Scientist: The target is a DUF2294 domain-containing protein from Leptolyngbyaceae, possibly just one domain of it, and the binder is a nanobody, numbered sequentially along its chain.

Target: MTGSTPTFGQVERTLSQRILALYRAQTGHRLERVTSQIVDHKIVIVLENSVTQPEQLLLGNGKEELAEEIHENLNAVIQPQIRELIEEVVGVSVIDLLSDAKLDTERTGFIALLAEAPRLGDRSGANKNHESRKVS

Starting nanobody: QVQLQESGGGLVQPGGSLRLSCAASGSIRDISVVGWYRQVPGKERELVATIFPEDFTAFADSARGRFTISRGNAKNTVYLQMNNLKPEDTAVYYCWSWGLPEPGLGTWGQGTQVTVSS

Folding the sequences together gives this model.
């Protein structure tokens, strides 16, 4: 038991798993890996193997511009759900959510800007106390 | 906001044919992307066929040459014609759609069962 307040590592892991599940539910596509890291009032998220099967078929048929357009439309539908997941899991509002993708290396990145730094527990200092929220 | 419903599945003998339908609750214009997926219990869904804007079509290796995909005259329907069916084509088939100029996703429907059995 990590106390009453989740750690940064727990939140990052939860967010990554929820994003992986979201992509799978919405597209049937299994991401290879999702990495999430909270840095102050920002979250960096990287999706590995983020090019879906239909997009791969387009790229394999020389339809790069269409694949990019399709990827952008998919991202536009997924982004609001990623924003909601971040707010739910982290407990802080998202001011802005930036994204870009490289289809040739099959990676998609997000940067979420938060209204404030998350108030999370345990930063490796177990001696601190389990009442970290009282310090704020 | 687009909802999709699959139909047309059934029991068929090897070598037989079935035509699956994917009907949308809203308009699916010829500029949208529609994919047919299939799922065997305990496995991930796999893409079988996709129709893209301007009716460009592409198929997984397992379906190439046996399946075709087309849009119906009504702008809310897509068909998957499956010929020369084999026992390994047995699965629940799902469709999925999203439109290029209108960033919206259909949701996965309940699917339609295709069973190829002697």
């Amino acid at each position: 038991m990590t106390g009453s307040t989740p750690t940064f590592g727990q939140v990052e892991r939860t967010l990554s798993q929820r994003i992986l599940a979201l992509y799978r539910a919405q597209t049937g596509h299994r991401l290879e890996r999702v990495t999430s890291q909270i840095v102050d009032h920002k979250i960096v998220i990287v999706l590995e193997n983020s090019v879906t099967q239909p997009e791969q078929l387009l790229l394999g048929n020389g339809k790069e511009e269409l694949a990019e357009e399709i990827h952008e439309n998919l991202n536009a539908v997924i982004q609001p759900q990623i924003r909601e997941l971040i707010e739910e899991v982290v407990g802080v509002s998202v001011i802005d959510l930036l994204s870009d993708a490289k289809l040739d290396t099959e990676r998609t990145g997000f940067i979420a800007l938060l209204a404030e730094a998350p108030r999370l527990g345990d930063r490796s200092g177990a001696n601190k106390n389990h009442e970290s929220r009282k310090v704020s | 906001q687009v909802q999709l419903q699959e139909s047309g599945g059934g029991l068929v003998q090897p070598g037989g044919s079935l035509r699956l339908s994917c009907a949308a609750s809203g308009s699916i214009r010829d500029i949208s992307v529609v994919g047919w997926y299939r799922q065997v219990p305990g496995k991930e869904r796999e893409l079988v066929a996709t129709i893209f804007p301007e009716d460009f079509t592409a198929f997984a290796d397992s379906a190439r040459g046996r399946f075709t995909i087309s849009r119906g005259n009504a702008k809310n329907t897509v068909y998957l014609q499956m010929n020369n069916l084999k026992p390994e084509d047995t699965a629940v088939y799902y469709c999925w759609s999203w439109g290029l100029p209108e960033p919206g996703l259909g949701t996965w429907g309940q699917g339609t069962q295709v069973t190829v059995s002697s």

Where does the nanobody sit?

Colleague: On a mostly helical surface. Its CDR2 meets target P54, L57 and L58, while CDR3 lies against target Q26, T27, I70, L74 and V77. These structures and all effects on binding are computed, so treat them as plausible estimates rather than measurements.

Scientist: Is the P101R variant predicted to bind the target more strongly?

Colleague: No, it appears comparable. Neither proline nor arginine at this CDR3 position keeps a steady hold on the target. The starting design stays.

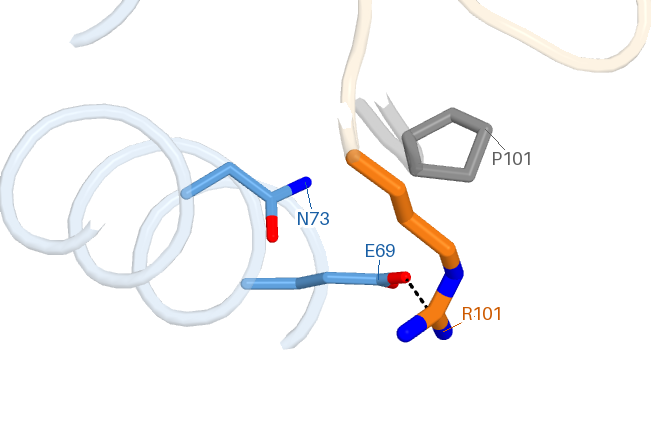
P101R near target E69 and N73, with the old side chain gray, the new one orange and target residues blue. In every panel, a dashed line is a polar contact in that particular model; some don't hold up in repeat predictions, and the text doesn't count them.

Scientist: Is A58I/L100Y/G104F/L105T expected to be a stronger binder?

Colleague: No, a far weaker one, with no reliable placement on the target. Binder L105 normally rests against target Q26, L74, V77 and I78, and threonine may fill that greasy patch poorly. But the other replacements all add bulk near the interface, so the cause is unresolved.

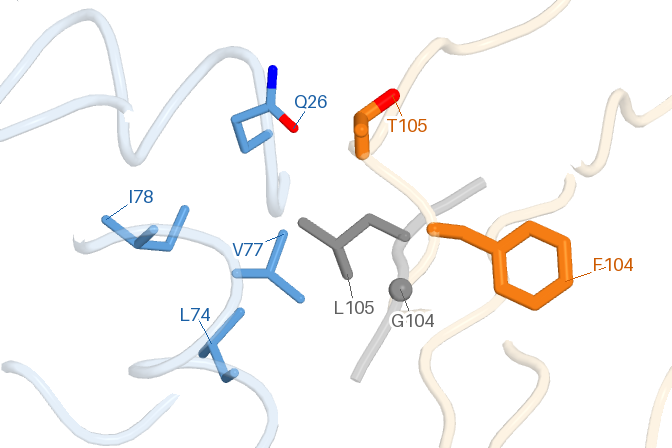
L105T and G104F on the earlier pose, beside target Q26, L74, V77 and I78.

Scientist: If we introduced L100R, should we expect the binder to improve?

Colleague: No, expect a decline. This CDR3 leucine only grazes target I70 and N73, and arginine finds no lasting partner. Binder L105 also loses target Q26 and V77, suggesting that the replacement unsettles the loop.

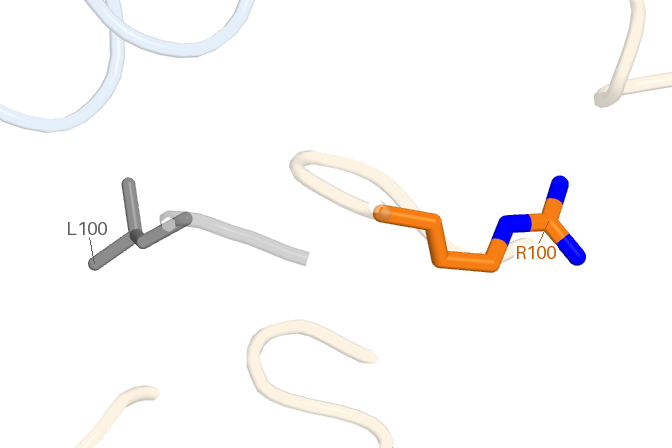
L100R, with no target residue close enough to draw.

Scientist: Explain what A58T/F59V/P101A/L105R does to binding.

Colleague: It is predicted to impair it. In CDR2, T58 still meets target L57, but V59 and framework L47 lose it. A101 stays clear of the target. R105 leaves the hydrophobic patch for target Q81 and a salt bridge with E84. That may be a poor exchange, though its effect is not isolated.

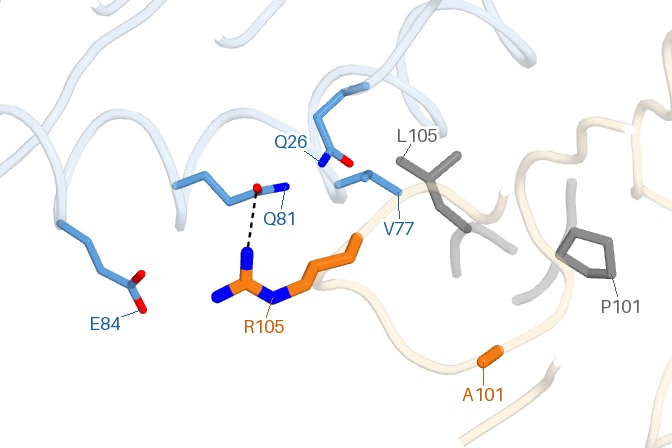
L105R and P101A with target Q26, V77, Q81 and E84.

Scientist: Does G99L leave the predicted affinity intact?

Colleague: Yes, it is about the same. The CDR3 glycine has no steady contact, and the leucine variant gains a backbone hydrogen bond to target N73 without evident benefit. It is not kept.

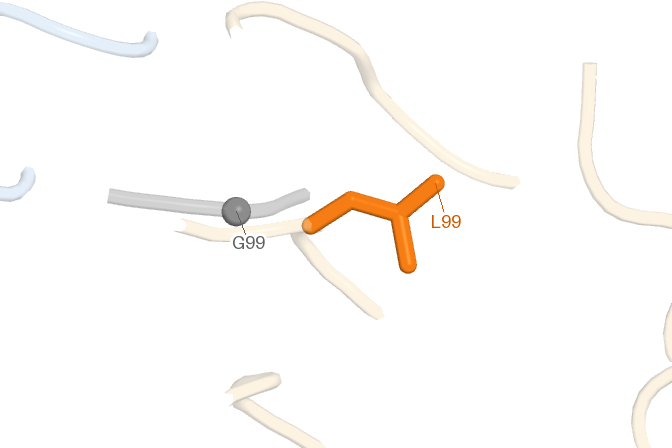
G99L, with no target residue within drawing range.

Scientist: Would F52I/F56L/G99P/L105D disrupt binding?

Colleague: Yes, severely in the prediction, which settles on no convincing arrangement. Binder F52 normally covers target P54 and L58, and F56 covers L58, N61 and K63. Both rings go, proline constrains CDR3, and a charge replaces the hydrophobic L105. Any of these could contribute.

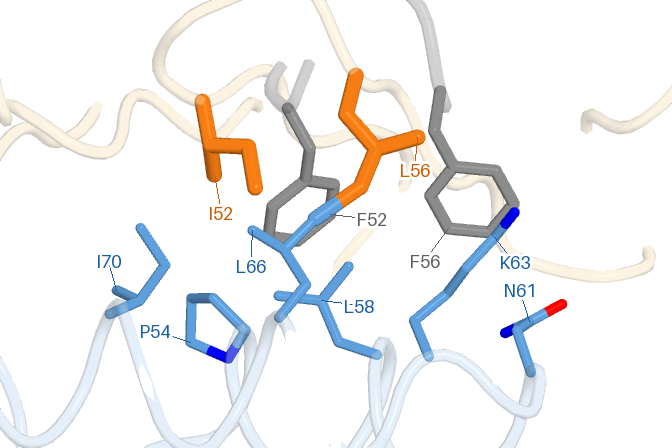
F52I and F56L with target P54, L58, N61, K63, L66 and I70.

Scientist: Is the G104A variant predicted to bind more strongly?

Colleague: No, it looks comparable. The CDR3 glycine just brushes target V77, and alanine makes no steady contact, so little changes.

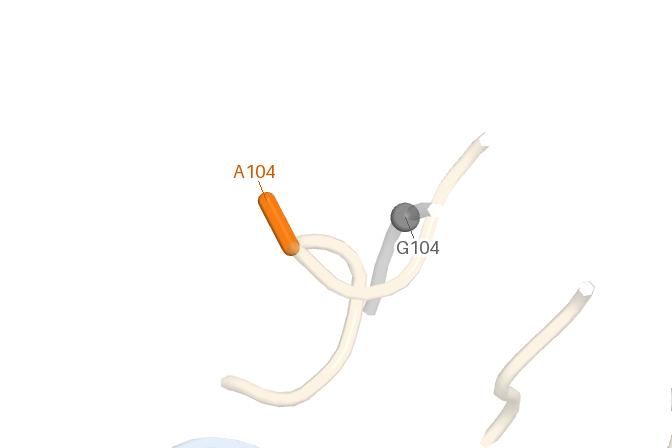
G104A, with no target residue near enough to show.

Scientist: Is T50D/F52S/F56V/P103I modelled as a stronger binder?

Colleague: No, it is much weaker, and its position on the target is uncertain. Both CDR2 rings are removed again, while D50 puts a charge where threonine skims target P54 and L57. I103 replaces a proline that only brushes target V77. I suspect the lost hydrophobic cover, but these effects cannot be separated.

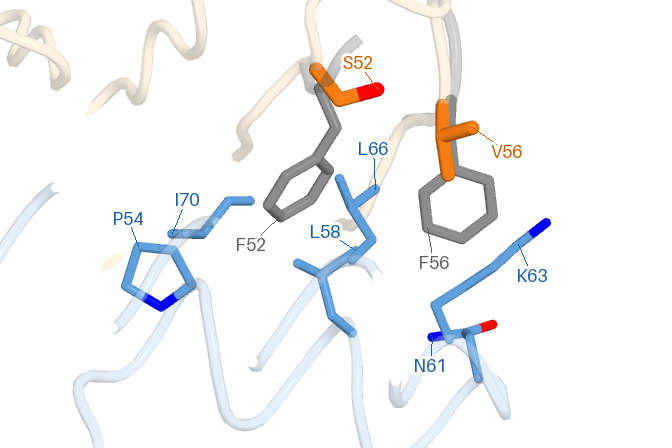
F56V and F52S on the earlier pose, near target P54, L58, N61 and K63.

Scientist: With V33I/T50F/P103R/G106Q, should we expect an improvement?

Colleague: Yes, improvement is expected. In CDR1, I33 keeps target I70 and adds P54. F50 lies against target P54 and L57, which threonine hardly reaches. Q106, unlike glycine, rests on target Q26 and T27 and hydrogen-bonds to the backbone of A25 and Q26. R103 has no steady contact. In the framework, Y37 gains a hydrogen bond to target Q53 as L47 loses one. Fuller packing plausibly helps, though no single replacement can take the credit. This becomes the best design so far.

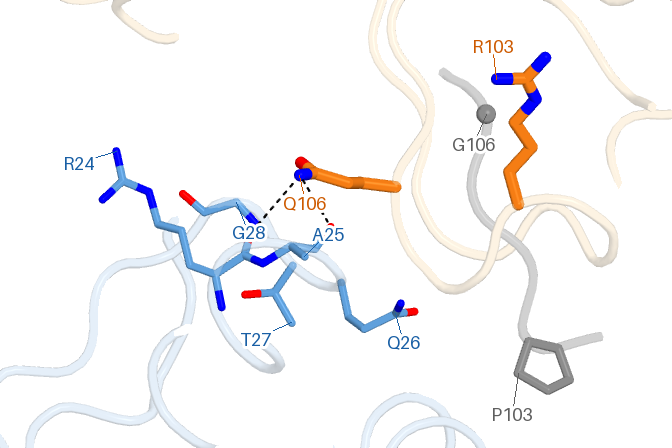
G106Q and P103R by target A25, Q26 and T27.

Scientist: Explain what F56D does to that design.

Colleague: It greatly impairs predicted binding. Aspartate forms a salt bridge with target K63 but gives up the ring's packing on L58, N61 and K63. Binder F52 also loses target P54, and the Y37 hydrogen bond goes. A charge pair, which must compete with water, seems a poor substitute for the ring.

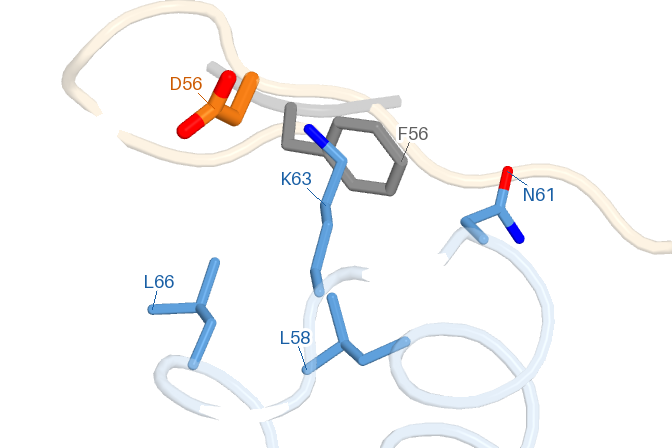
F56D among target L58, N61, K63 and L66.

Scientist: Does F50Y leave affinity intact?

Colleague: Predicted affinity actually increases. Tyrosine preserves the ring's contact with target P54 and L57 and also reaches Q53. Its hydroxyl may suit that polar edge of the patch. This is now the best design so far.

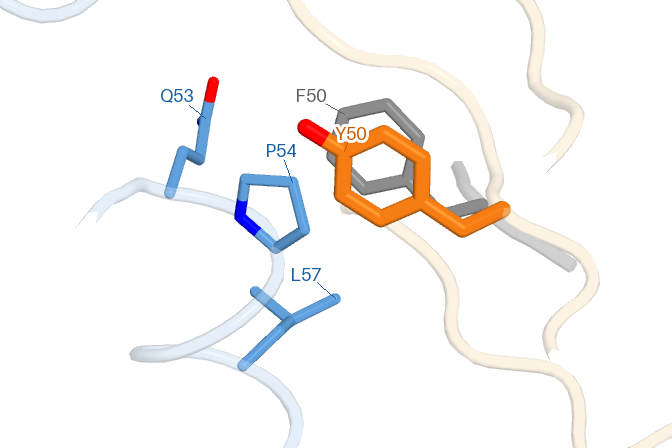
F50Y beside target Q53, P54 and L57.

Scientist: Would G104K disrupt binding?

Colleague: No, it is predicted to enhance it. The glycine's backbone hydrogen bond to target Q26 goes, and lysine only grazes Q26 and V77. However, neighbouring binder R103 gains backbone hydrogen bonds to target Q26 and Q81, and leans on Q81. The benefit is probably indirect, through the loop's shape. K104 joins the best design so far.

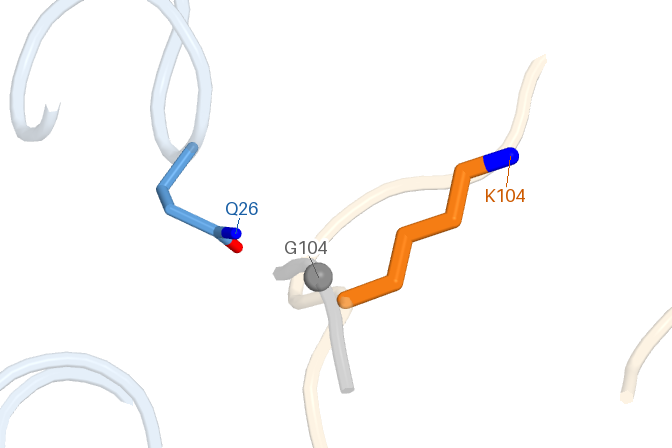
G104K next to target Q26.

Scientist: With Y50 and K104 in place, is the F56D variant predicted to bind more strongly?

Colleague: No, far more weakly. The salt bridge to target K63 again replaces the ring's packing. This time binder S32, L100 and L105 also lose target N73, so the disturbance seems to spread beyond CDR2.

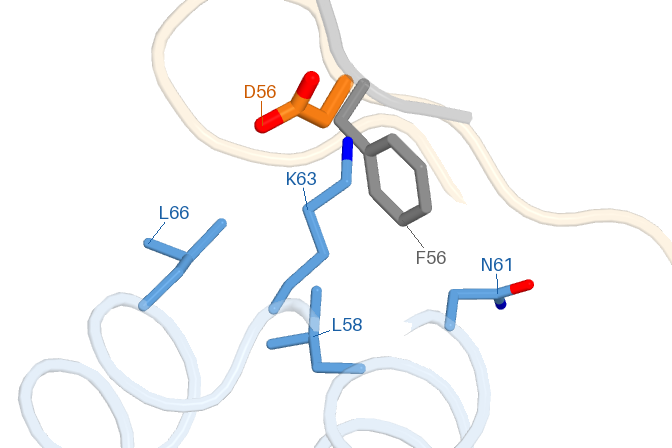
F56D in the K104 background, with target L58, N61, K63 and L66.

Scientist: Is the reversal Y50F expected to be a stronger binder?

Colleague: No, a much weaker one. In this background both rings sit on target P54 and L57, so the contacts do not explain the drop. Still, the comparisons in both directions favor the hydroxyl.

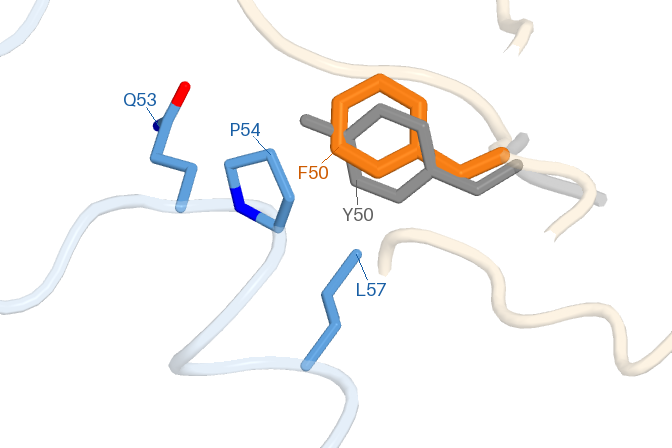
Y50F beside target Q53, P54 and L57.

Scientist: If we introduced W98L, should we expect the binder to improve?

Colleague: No, expect a decline. This CDR3 tryptophan spans target T52, P54, I70, N73 and L74. Leucine keeps only L74 and picks up T27. New contacts elsewhere, including a hydrogen bond from binder Y50 to target Q53, apparently cannot make up for the broad ring.

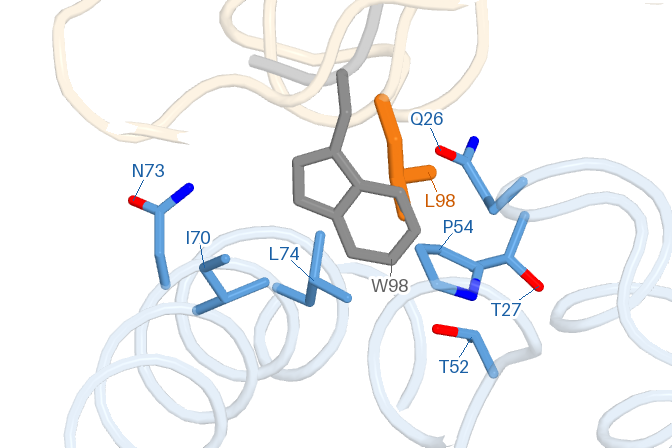
W98L with target T27, T52, P54, I70, N73 and L74.

Scientist: Explain what F52I does on its own.

Colleague: It sharply impairs modelled binding. Phenylalanine covers target P54 and L58, whereas isoleucine scarcely reaches L58. Binder F56 loses target N61, and S32 and L100 lose N73. Both side chains are hydrophobic, so the ring's reach and shape probably matter.

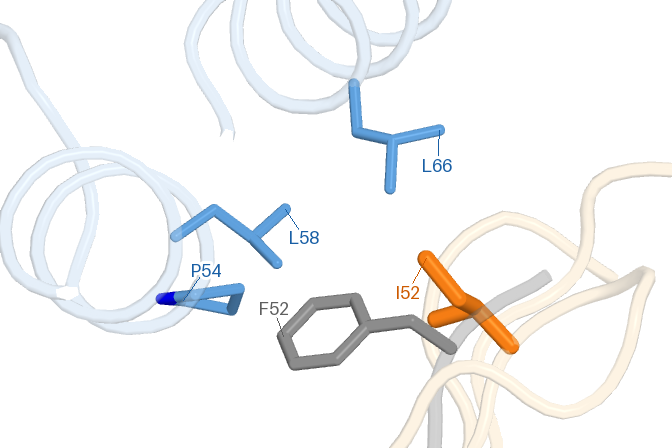
F52I near target P54, L58 and L66.

Scientist: Does S32Y/Y50F/F52L/R103L leave affinity intact?

Colleague: No, predicted affinity drops steeply. In CDR1, Y32 trades a hydrogen bond with target N73 for packing on I70. F50 adds target L58, while L52 leaves P54 and L58 for L66. L103 loses the arginine's hydrogen bonds and its salt bridge to target E84. Binder I33 loses its packing too, despite new framework contacts. Y50F is costly alone, but each replacement's share here is unknown.

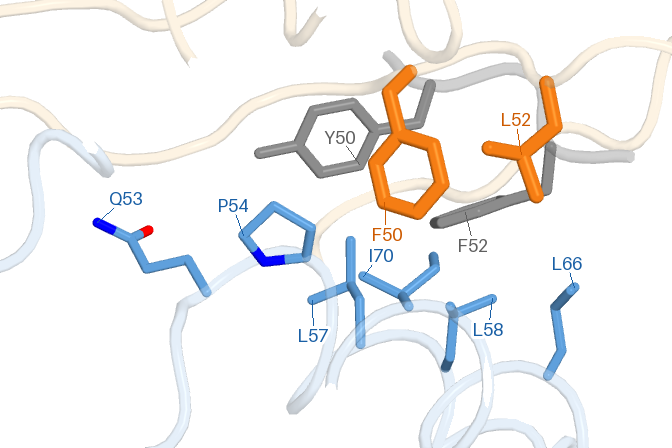
Y50F and F52L with target Q53, P54, L57, L58, L66 and I70.

Scientist: Which design comes out best overall?

Colleague: The one carrying V33I/T50Y/P103R/G104K/G106Q. It is predicted to bind far better than the start, with a confidently modelled interface.

Final nanobody: QVQLQESGGGLVQPGGSLRLSCAASGSIRDISIVGWYRQVPGKERELVAYIFPEDFTAFADSARGRFTISRGNAKNTVYLQMNNLKPEDTAVYYCWSWGLPERKLQTWGQGTQVTVSS

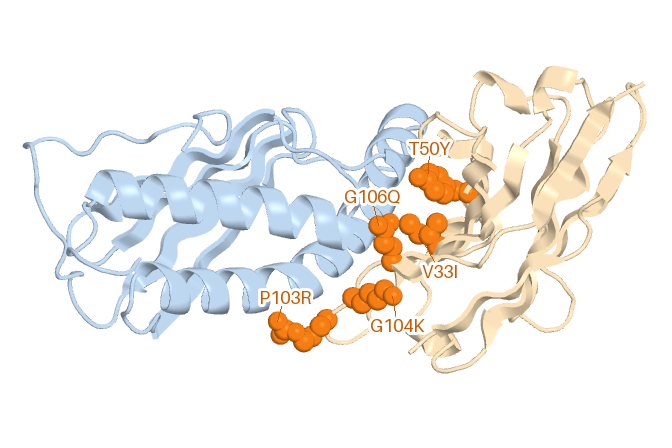
The final complex, with the target pale blue, the binder pale orange and side chains that differ from the start as orange spheres.

Scientist: So what does this target want from a binder?

Colleague: The predictions favor aromatic cover for target P54, L57 and L58, supplied by binder Y50, F52 and F56, and a broad W98 reaching from target P54 to L74. They favor K104, apparently for helping R103 engage target Q26 and Q81, with E84 as its charge partner. Leucine at binder 105 seems suited to target L74 and V77, and I33 and Q106 extend the interface, though those three are never changed alone.

They argue against shrinking the rings at binder 52 and 98, dropping the hydroxyl at 50, placing arginine at 100, or trading the ring at 56 for a salt bridge.